The target is a bacterial cytochrome c domain-containing protein.

Target sequence: MFRLSARYAFLASSALWLQPSMAAADDTQIARGEYLVTIGGCNDCHTPGYFFGKPDTSRFLGGSDVGFEIPGQGVFVGRNITPDKETGIGGWTREEIVTALQTGQRPDGRVLAPIMPWHAFAQLTEEDVTSIAVFLQSLKPVSNHVPGPFKPGEKVSTFLFRILPPGETAATAPN

Starting binder: MQTQIFRVGGRNFEVVGPEPEEMDDRSKLFEITIRLLDDDPDPPTFEEILAVARLFAESLRRAYQ

Modelled complex:
């Protein structure tokens, strides 16, 4: 007599609430996201050590250690985009990650500087931008607080690429 | 300090920055400058800036091998 079958069915239904959308999704989608991240060059601006010639692969996409000074705008440092909740994007939903990539709009209301090229990422298909988000959510969390952005005149705590404005040539030239 | 010249998108860029050995001292905050060399009124684009920075980083990787 199978009067207990409802209890087993309930246990199966309970597992449905906790279905990990990322882990159960699609290994093909994760692989597509990894490919797009690779050719998109995210590692360059989001992995420590890249601009020192020694990328720290133990902190892959865990945030940059170099800022870019854009004249009149400030200093911009690539953020930690691993799923770490405190220092990365682990508190973001997949839709929030997609929105940031497509529009530059972060969940906290700050708009990303265009040196993070979200205008270009807006050209991605919905499927492809979602694959990037899924891949980012599959990463090992990296605990790394990234400073900045810094306003013009603020003390900068990172190594710095400084973009010289037009006409600043002779003062820095060696004789 | 070292100076390198990179050609990106038909334009020439000067990068002035530390030698590879100087970059290893993470206790110091170094400034690396990027300057468009051509007499061209158009400022560098973000794409050009990033491409130049990537070329500089690649040159450092080669120096470590």
């Amino acid at each position: 007599m199978f009067r207990l079958s409802a209890r087993y069915a309930f246990l199966a239904s309970s597992a449905l609430w906790l279905q990990p959308s990322m882990a159960a999704a699609d290994d093909t989608q994760i692989a597509r996201g990894e490919y797009l991240v690779t050719i998109g060059g995210c590692n360059d601006c989001h992995t420590p050590g890249y601009f020192f010639g020694k990328p720290d692969t133990s902190r892959f996409l865990g945030g940059s250690d170099v800022g870019f000074e854009i004249p009149g705008q400030g200093v911009f440092v690539g953020r930690n985009i691993t799923p770490d909740k405190e220092t990365g994007i682990g508190g973001w939903t997949r839709e929030e990650i997609v929105t940031a990539l497509q529009t530059g709009q972060r969940p906290d209301g700050r708009v990303l500087a265009p040196i993070m090229p979200w205008h270009a990422f807006a050209q991605l298909t919905e499927e492809d931008v979602t694959s990037i988000a899924v891949f980012l959510q599959s990463l090992k969390p990296v605990s790394n607080h990234v400073p900045g952005p810094f306003k013009p005149g603020e003390k900068v705590s990172t190594f710095l690429f400084r973009i010289l404005p037009p006409g600043e040539t002779a003062a820095t030239a060696p004789n | 300090m070292q100076t390198q010249i990179f050609r990106v998108g038909g334009r020439n860029f000067e990068v002035v920055g530390p030698e590879p050995e100087e970059m290893d001292d993470r206790s110091k905050l170094f400034e690396i400058t990027i300057r468009l060399l051509d007499d061209d009124p158009d400022p560098p684009t973000f794409e050009e800036i990033l491409a130049v920075a990537r070329l500089f980083a690649e040159s450092l990787r080669r120096a470590y091998q």

All structures and outcomes here are computed predictions, not measurements.

## Mutant 1: Ala53 to Lys

Ala53, in the binder's second helix, sits against target Phe51, Phe68 and Phe161. Mutating it to Lys is computed to be unfavorable. Lys reaches the same rings, but other contacts disappear, including binder Ile34 with target Ile163. This aromatic patch probably accommodates a charge poorly.

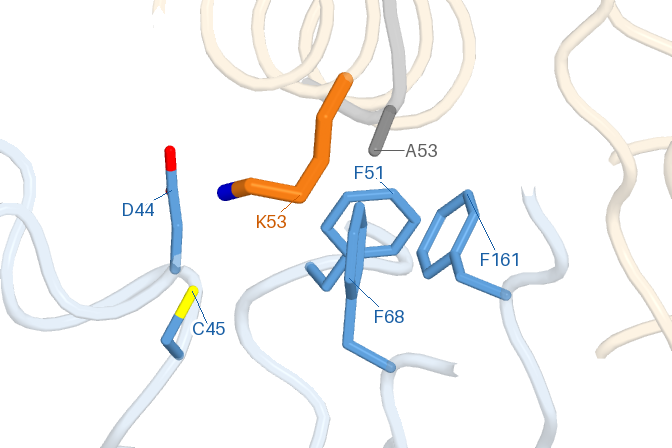
Ala53 to Lys, with the old side chain gray, the new one orange, and target residues, including Phe51, Phe68 and Phe161, blue. Throughout, dashed lines are the polar contacts of just the one model drawn; the text follows the consensus of the predictions, so the two can differ.

## Mutant 2: Leu29 to Asp

The binder's loop residue Leu29 touches target Ser157, Thr158 and Phe159. With Asp, the modelled interface improves, and this mutant becomes the incumbent. Asp has no consistent target partner, so the contacts don't explain the gain.

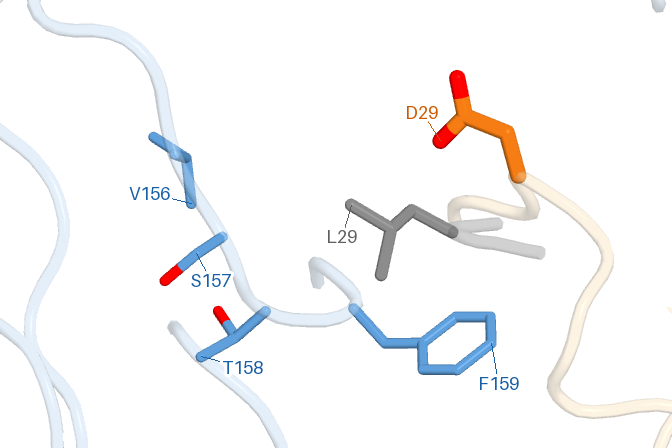
Leu29 to Asp beside target Ser157, Thr158 and Phe159.

## Mutant 3: Leu50 to Gln, Tyr64 to Ile

In the incumbent's second helix, Leu50 rests on target Ile115, while Tyr64 touches target Gly53 and Lys54 and hydrogen-bonds to the backbone of target Phe52. The pair is predicted to destabilize the complex severely, and no reliable binding mode emerges. Lost hydrophobic packing or the missing hydroxyl could be responsible, but neither mutation is tested alone.

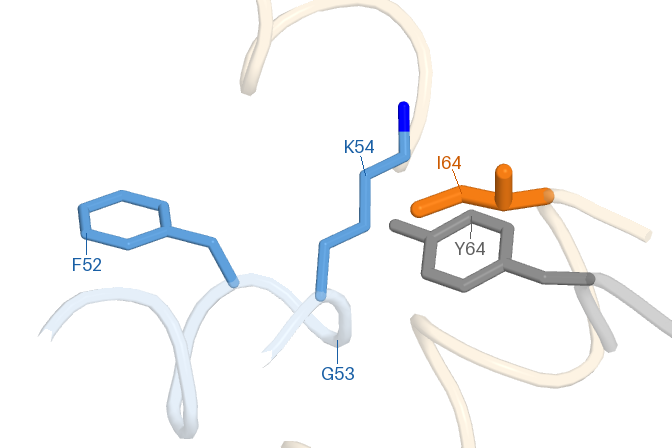
Tyr64 to Ile near target Phe52, Gly53 and Lys54.

## Mutant 4: Ile32 to Val

Ile32, on the binder's third strand, contacts target Phe161 and makes backbone hydrogen bonds with target Leu160 and Arg162. Val is computed to be favorable and is carried forward. It keeps those interactions and adds target Phe159. Binder Arg35 gains a hydrogen bond to the target's Glu168 backbone, although binder Ile34 loses target Phe161. A smaller, still beta-branched side chain may let the paired strands settle better.

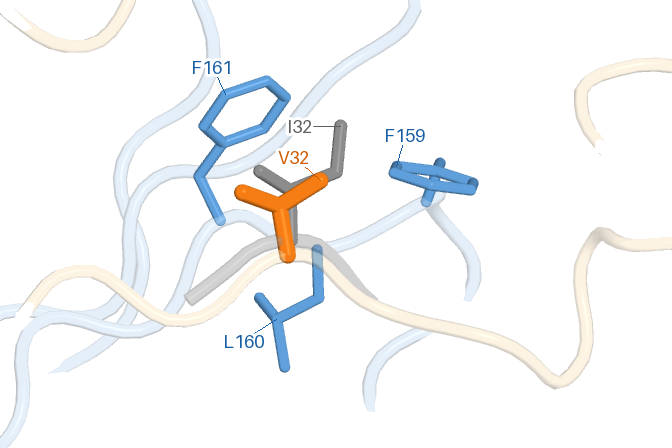
Ile32 to Val against target Phe159, Leu160 and Phe161.

## Mutant 5: Glu14 to Gln

Glu14, on the binder's second strand, has no lasting target contact. The modelled interface is essentially unchanged by Gln, which only grazes target Ala170. The incumbent stays.

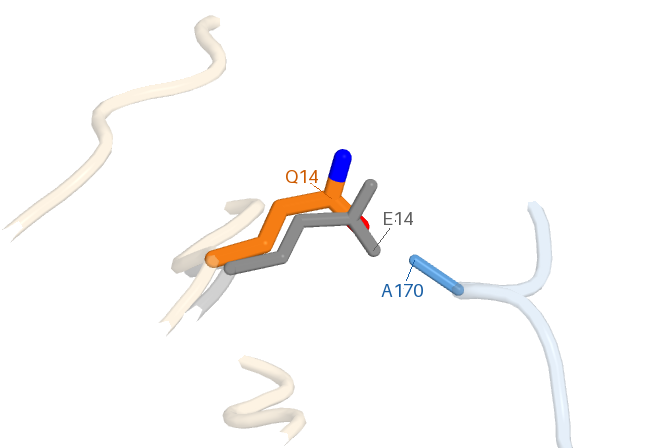
Glu14 to Gln near target Ala170.

## Mutant 6: Met23 to Gln, Ala53 to Met

Met23, in the binder's first helix, touches target Phe52 and Phe159, and binder Ala53 faces target Phe51, Phe68 and Phe161. The modelled interface deteriorates sharply. Gln23 keeps its partners and hydrogen-bonds to the target's Phe51 backbone, but Met53 loses Phe161, and binder Ile34, Ile49 and Arg54 shed packing. Crowding by Met53 is plausible, though either mutation could contribute.

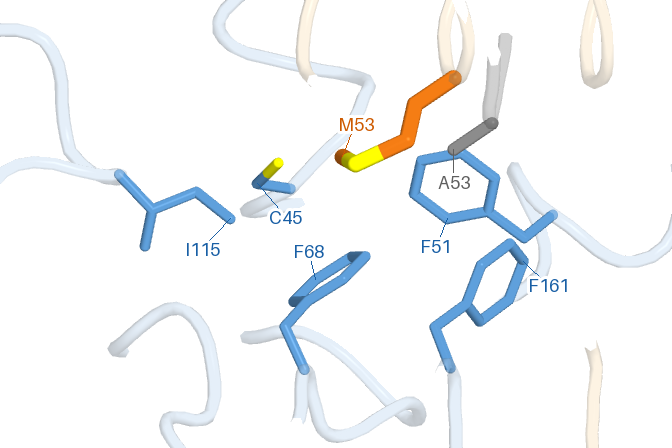
Ala53 to Met among target Phe51, Phe68 and Phe161.

## Mutant 7: Arg35 to Tyr

On the binder's third strand, Arg35 lies against target Leu164 and Thr169 and hydrogen-bonds to the target's Glu168 backbone. Tyr is computed to be strongly unfavorable, leaving the binder's placement uncertain. A rigid ring probably cannot reproduce Arg's flexible reach and polar tip.

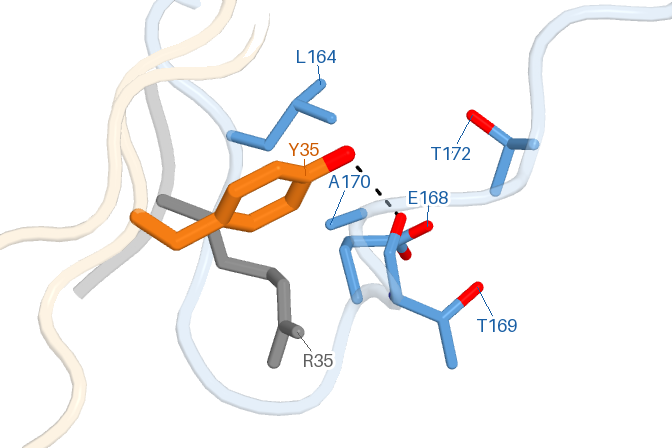
Arg35 to Tyr beside target Leu164, Glu168 and Thr169.

## Mutant 8: Ala53 to Leu

Binder Ala53 still contacts target Phe51, Phe68 and Phe161. Leu is computed to be roughly neutral, and Ala stays. Leu meets the same rings, though binder Ile34, Arg35 and Ile49 lose contacts. Some extra bulk is thus tolerated, suggesting that charge or shape matters more than size alone for Lys.

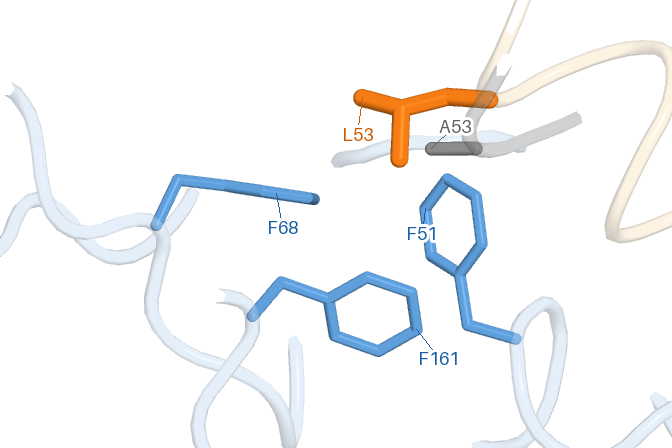
Ala53 to Leu facing target Phe51, Phe68 and Phe161.

## Mutant 9: Ile49 to Asn

From the binder's second helix, Ile49 reaches target Phe68 and Ile163. Asn is predicted to destabilize the complex greatly. No dependable bound arrangement remains, likely because a small polar amide cannot replace Ile between these hydrophobic groups.

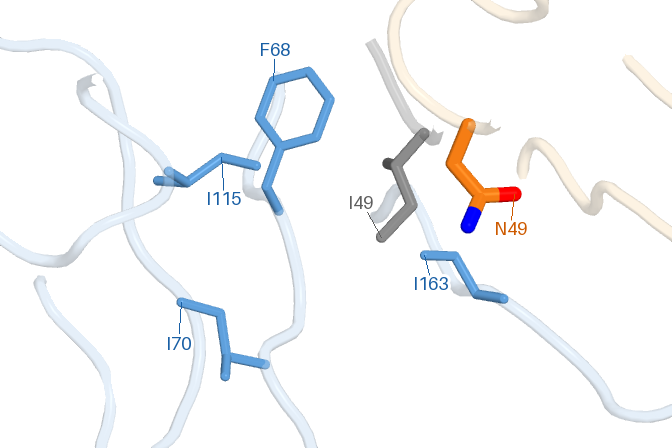
Ile49 to Asn near target Phe68 and Ile163.

## Mutant 10: Leu50 to Ile

Binder Leu50 leans on target Ile115. With Ile, the modelled interface holds steady, so Leu is retained. The contact survives, as might be expected from a similarly sized hydrophobic residue.

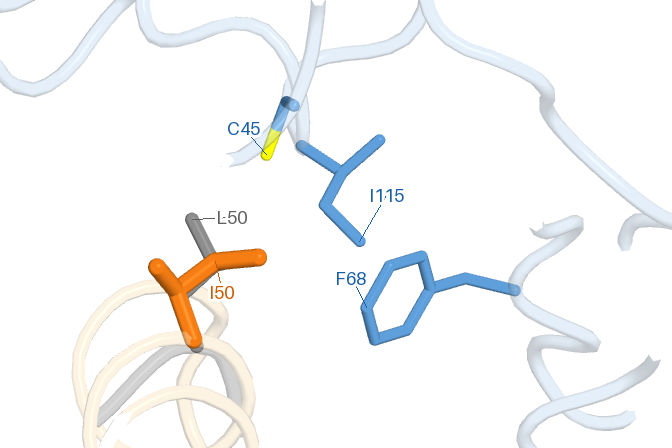
Leu50 to Ile beside target Phe68 and Ile115.

## Mutant 11: Glu31 to Val, Phe46 to Asn

Glu31, on the binder's third strand, touches target Leu160 and forms a salt bridge with target Arg162. Phe46, in its second helix, contacts target Ile70, Pro114 and Ile115. Together the mutations are predicted to stabilize the complex, and both enter the incumbent.

Val31 lies against Leu160 and Arg162, while Asn46 keeps Ile115 and hydrogen-bonds to the Pro114 backbone. Binder Ile34 and Leu50 regain target Phe161 and Phe68, respectively. Val's preference for strands and Asn's fit against the target loop may both help, but their effects cannot be separated.

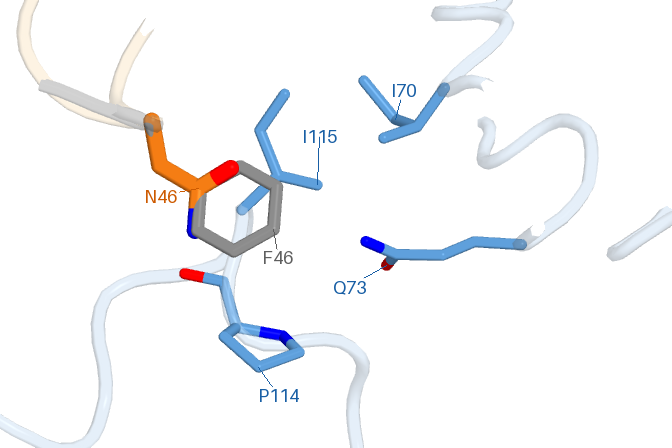
Phe46 to Asn near target Ile70, Pro114 and Ile115.

## Mutant 12: Glu14 to Gln

Binder Glu14 also lacks a target partner in the new incumbent. Gln is again computed to be neutral and is not kept. It makes no persistent contact, and binder Arg35 loses its hydrogen bond to target Glu168, suggesting that this bond is dispensable.

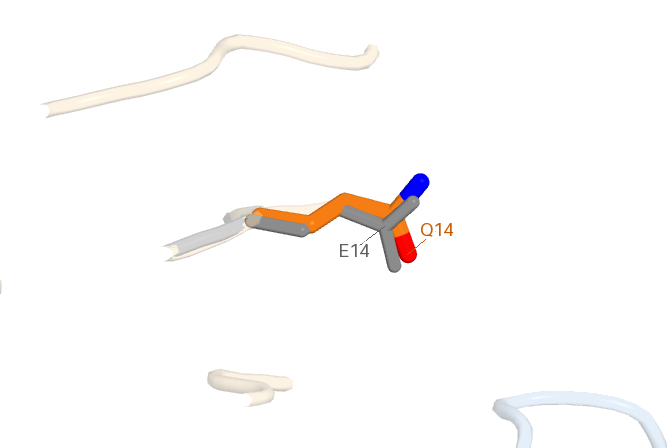
Glu14 to Gln, with no target residue close enough to draw.

## Mutant 13: Thr3 to Ile, Gly17 to Ala

Thr3 and Gly17, on the binder's first and second strands, lie outside the contact surface. The modelled interface stays about level, and neither mutation is adopted. Neither new residue engages the target, though binder Ile34 loses target Phe161.

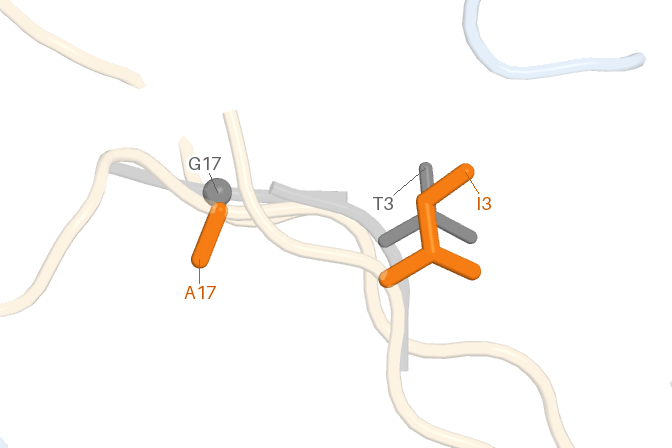
Thr3 to Ile and Gly17 to Ala, with no target residue in range.

## Mutant 14: Glu14 to Gln, Gly17 to Ala

Neither Glu14 nor Gly17 of the binder consistently touches the target. This pair is predicted to leave stability much the same, and the incumbent stands. Both positions remain uninvolved. Elsewhere, binder Pro43 picks up target Pro166, while binder Ile34 and Leu50 lose some packing.

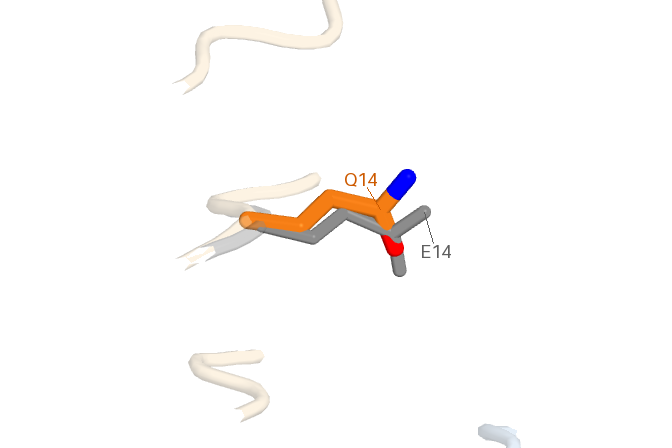
Glu14 to Gln, without any nearby target residue to show.

## Mutant 15: Asp29 to Lys

In the binder's loop, Asp29 now just brushes target Ser157. Reversing its charge is computed to be neutral, so Asp stays. Lys settles against Ser157. The earlier gain therefore may reflect replacing Leu with something polar, rather than adding a negative charge.

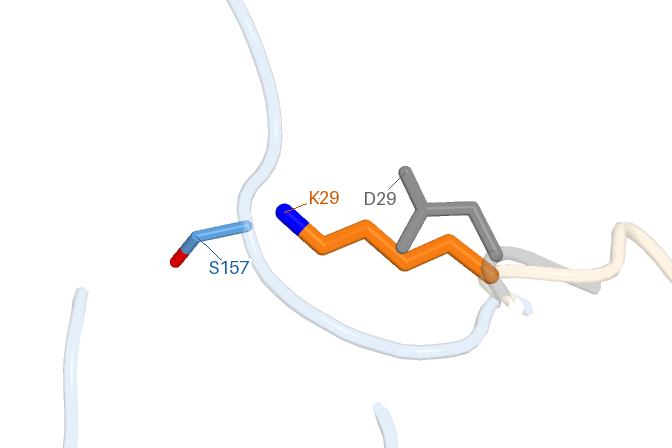
Asp29 to Lys next to target Ser157.

## Mutant 16: Glu22 to Ala

Glu22, in the binder's first helix, has no regular target partner. Ala makes little difference to the modelled interface and is dropped. It likewise stays clear of the target.

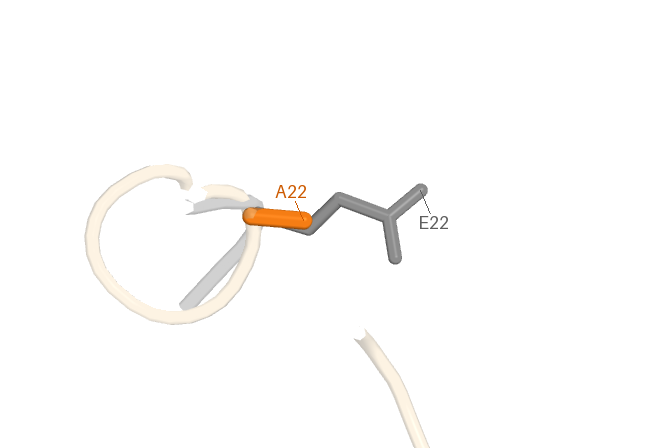
Glu22 to Ala, with no target residue near enough to appear.

## Mutant 17: Asn46 to His

Binder Asn46 hydrogen-bonds to the target's Pro114 backbone and touches target Ile115. Predicted stability is about the same with His, and Asn remains. His contacts both residues without the hydrogen bond, so packing can apparently substitute for it.

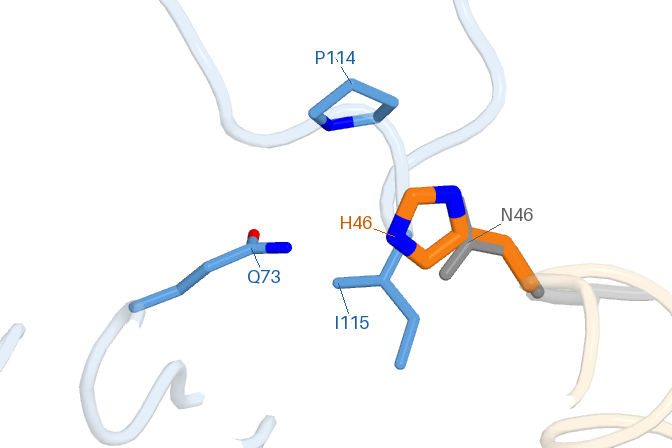
Asn46 to His beside target Pro114 and Ile115.

## Mutant 18: Tyr64 to Arg

Near the binder's C-terminus, Tyr64 rests against target Gly53 and Lys54. Arg is computed to be neutral and is not adopted. It trades that packing for a hydrogen bond to the target's Phe52 backbone. Binder Ile49 gains target Ile115, while binder Asp24 loses its salt bridge to target Lys54, so the changes may cancel.

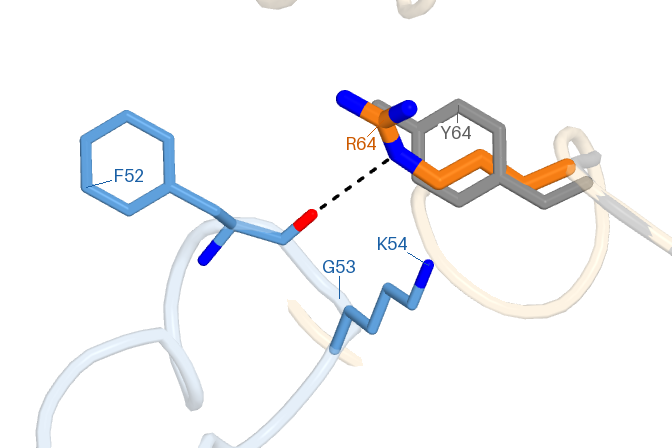
Tyr64 to Arg near target Phe52, Gly53 and Lys54.

## What the predictions favor

The best design is mutant 11, carrying Leu29 to Asp, Glu31 to Val, Ile32 to Val and Phe46 to Asn. Its interface is confidently modelled and is predicted to be far better than the starting one.

Final binder: MQTQIFRVGGRNFEVVGPEPEEMDDRSKDFVVTIRLLDDDPDPPTNEEILAVARLFAESLRRAYQ

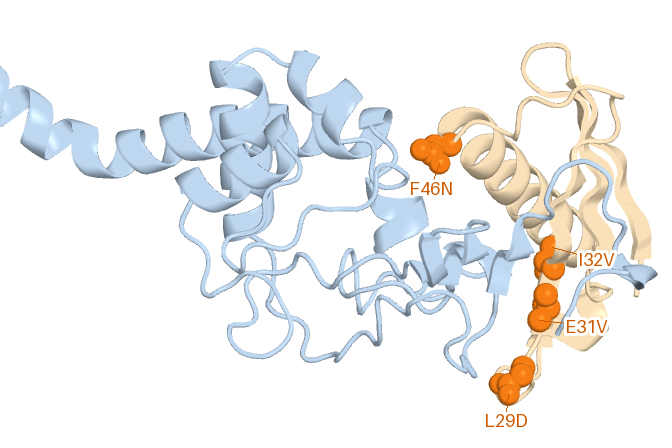
The final complex, with the target pale blue, the binder pale orange and the mutated side chains as orange spheres.

The predictions favor a binder strand, residues 30 to 35, that pairs with the target backbone from Leu160 to Leu164. Val suits position 32 better than Ile, and Arg is strongly preferred over Tyr at 35. Alongside it, the binder's second helix covers target Phe51, Phe68, Ile115, Phe161 and Ile163 with nonpolar side chains: Ile at 49, Leu or Ile at 50, and Ala or Leu at 53.

The binder's edges are more permissive, accepting Asp or Lys at 29, Asn or His at 46 (both modelled with Val31), and Tyr or Arg at 64. The mutations tried away from the interface offer no predicted gain. The models argue against Leu at 29, Tyr at 35, Asn at 49 and Lys at 53, and against combining Gln50 with Ile64 or Gln23 with Met53.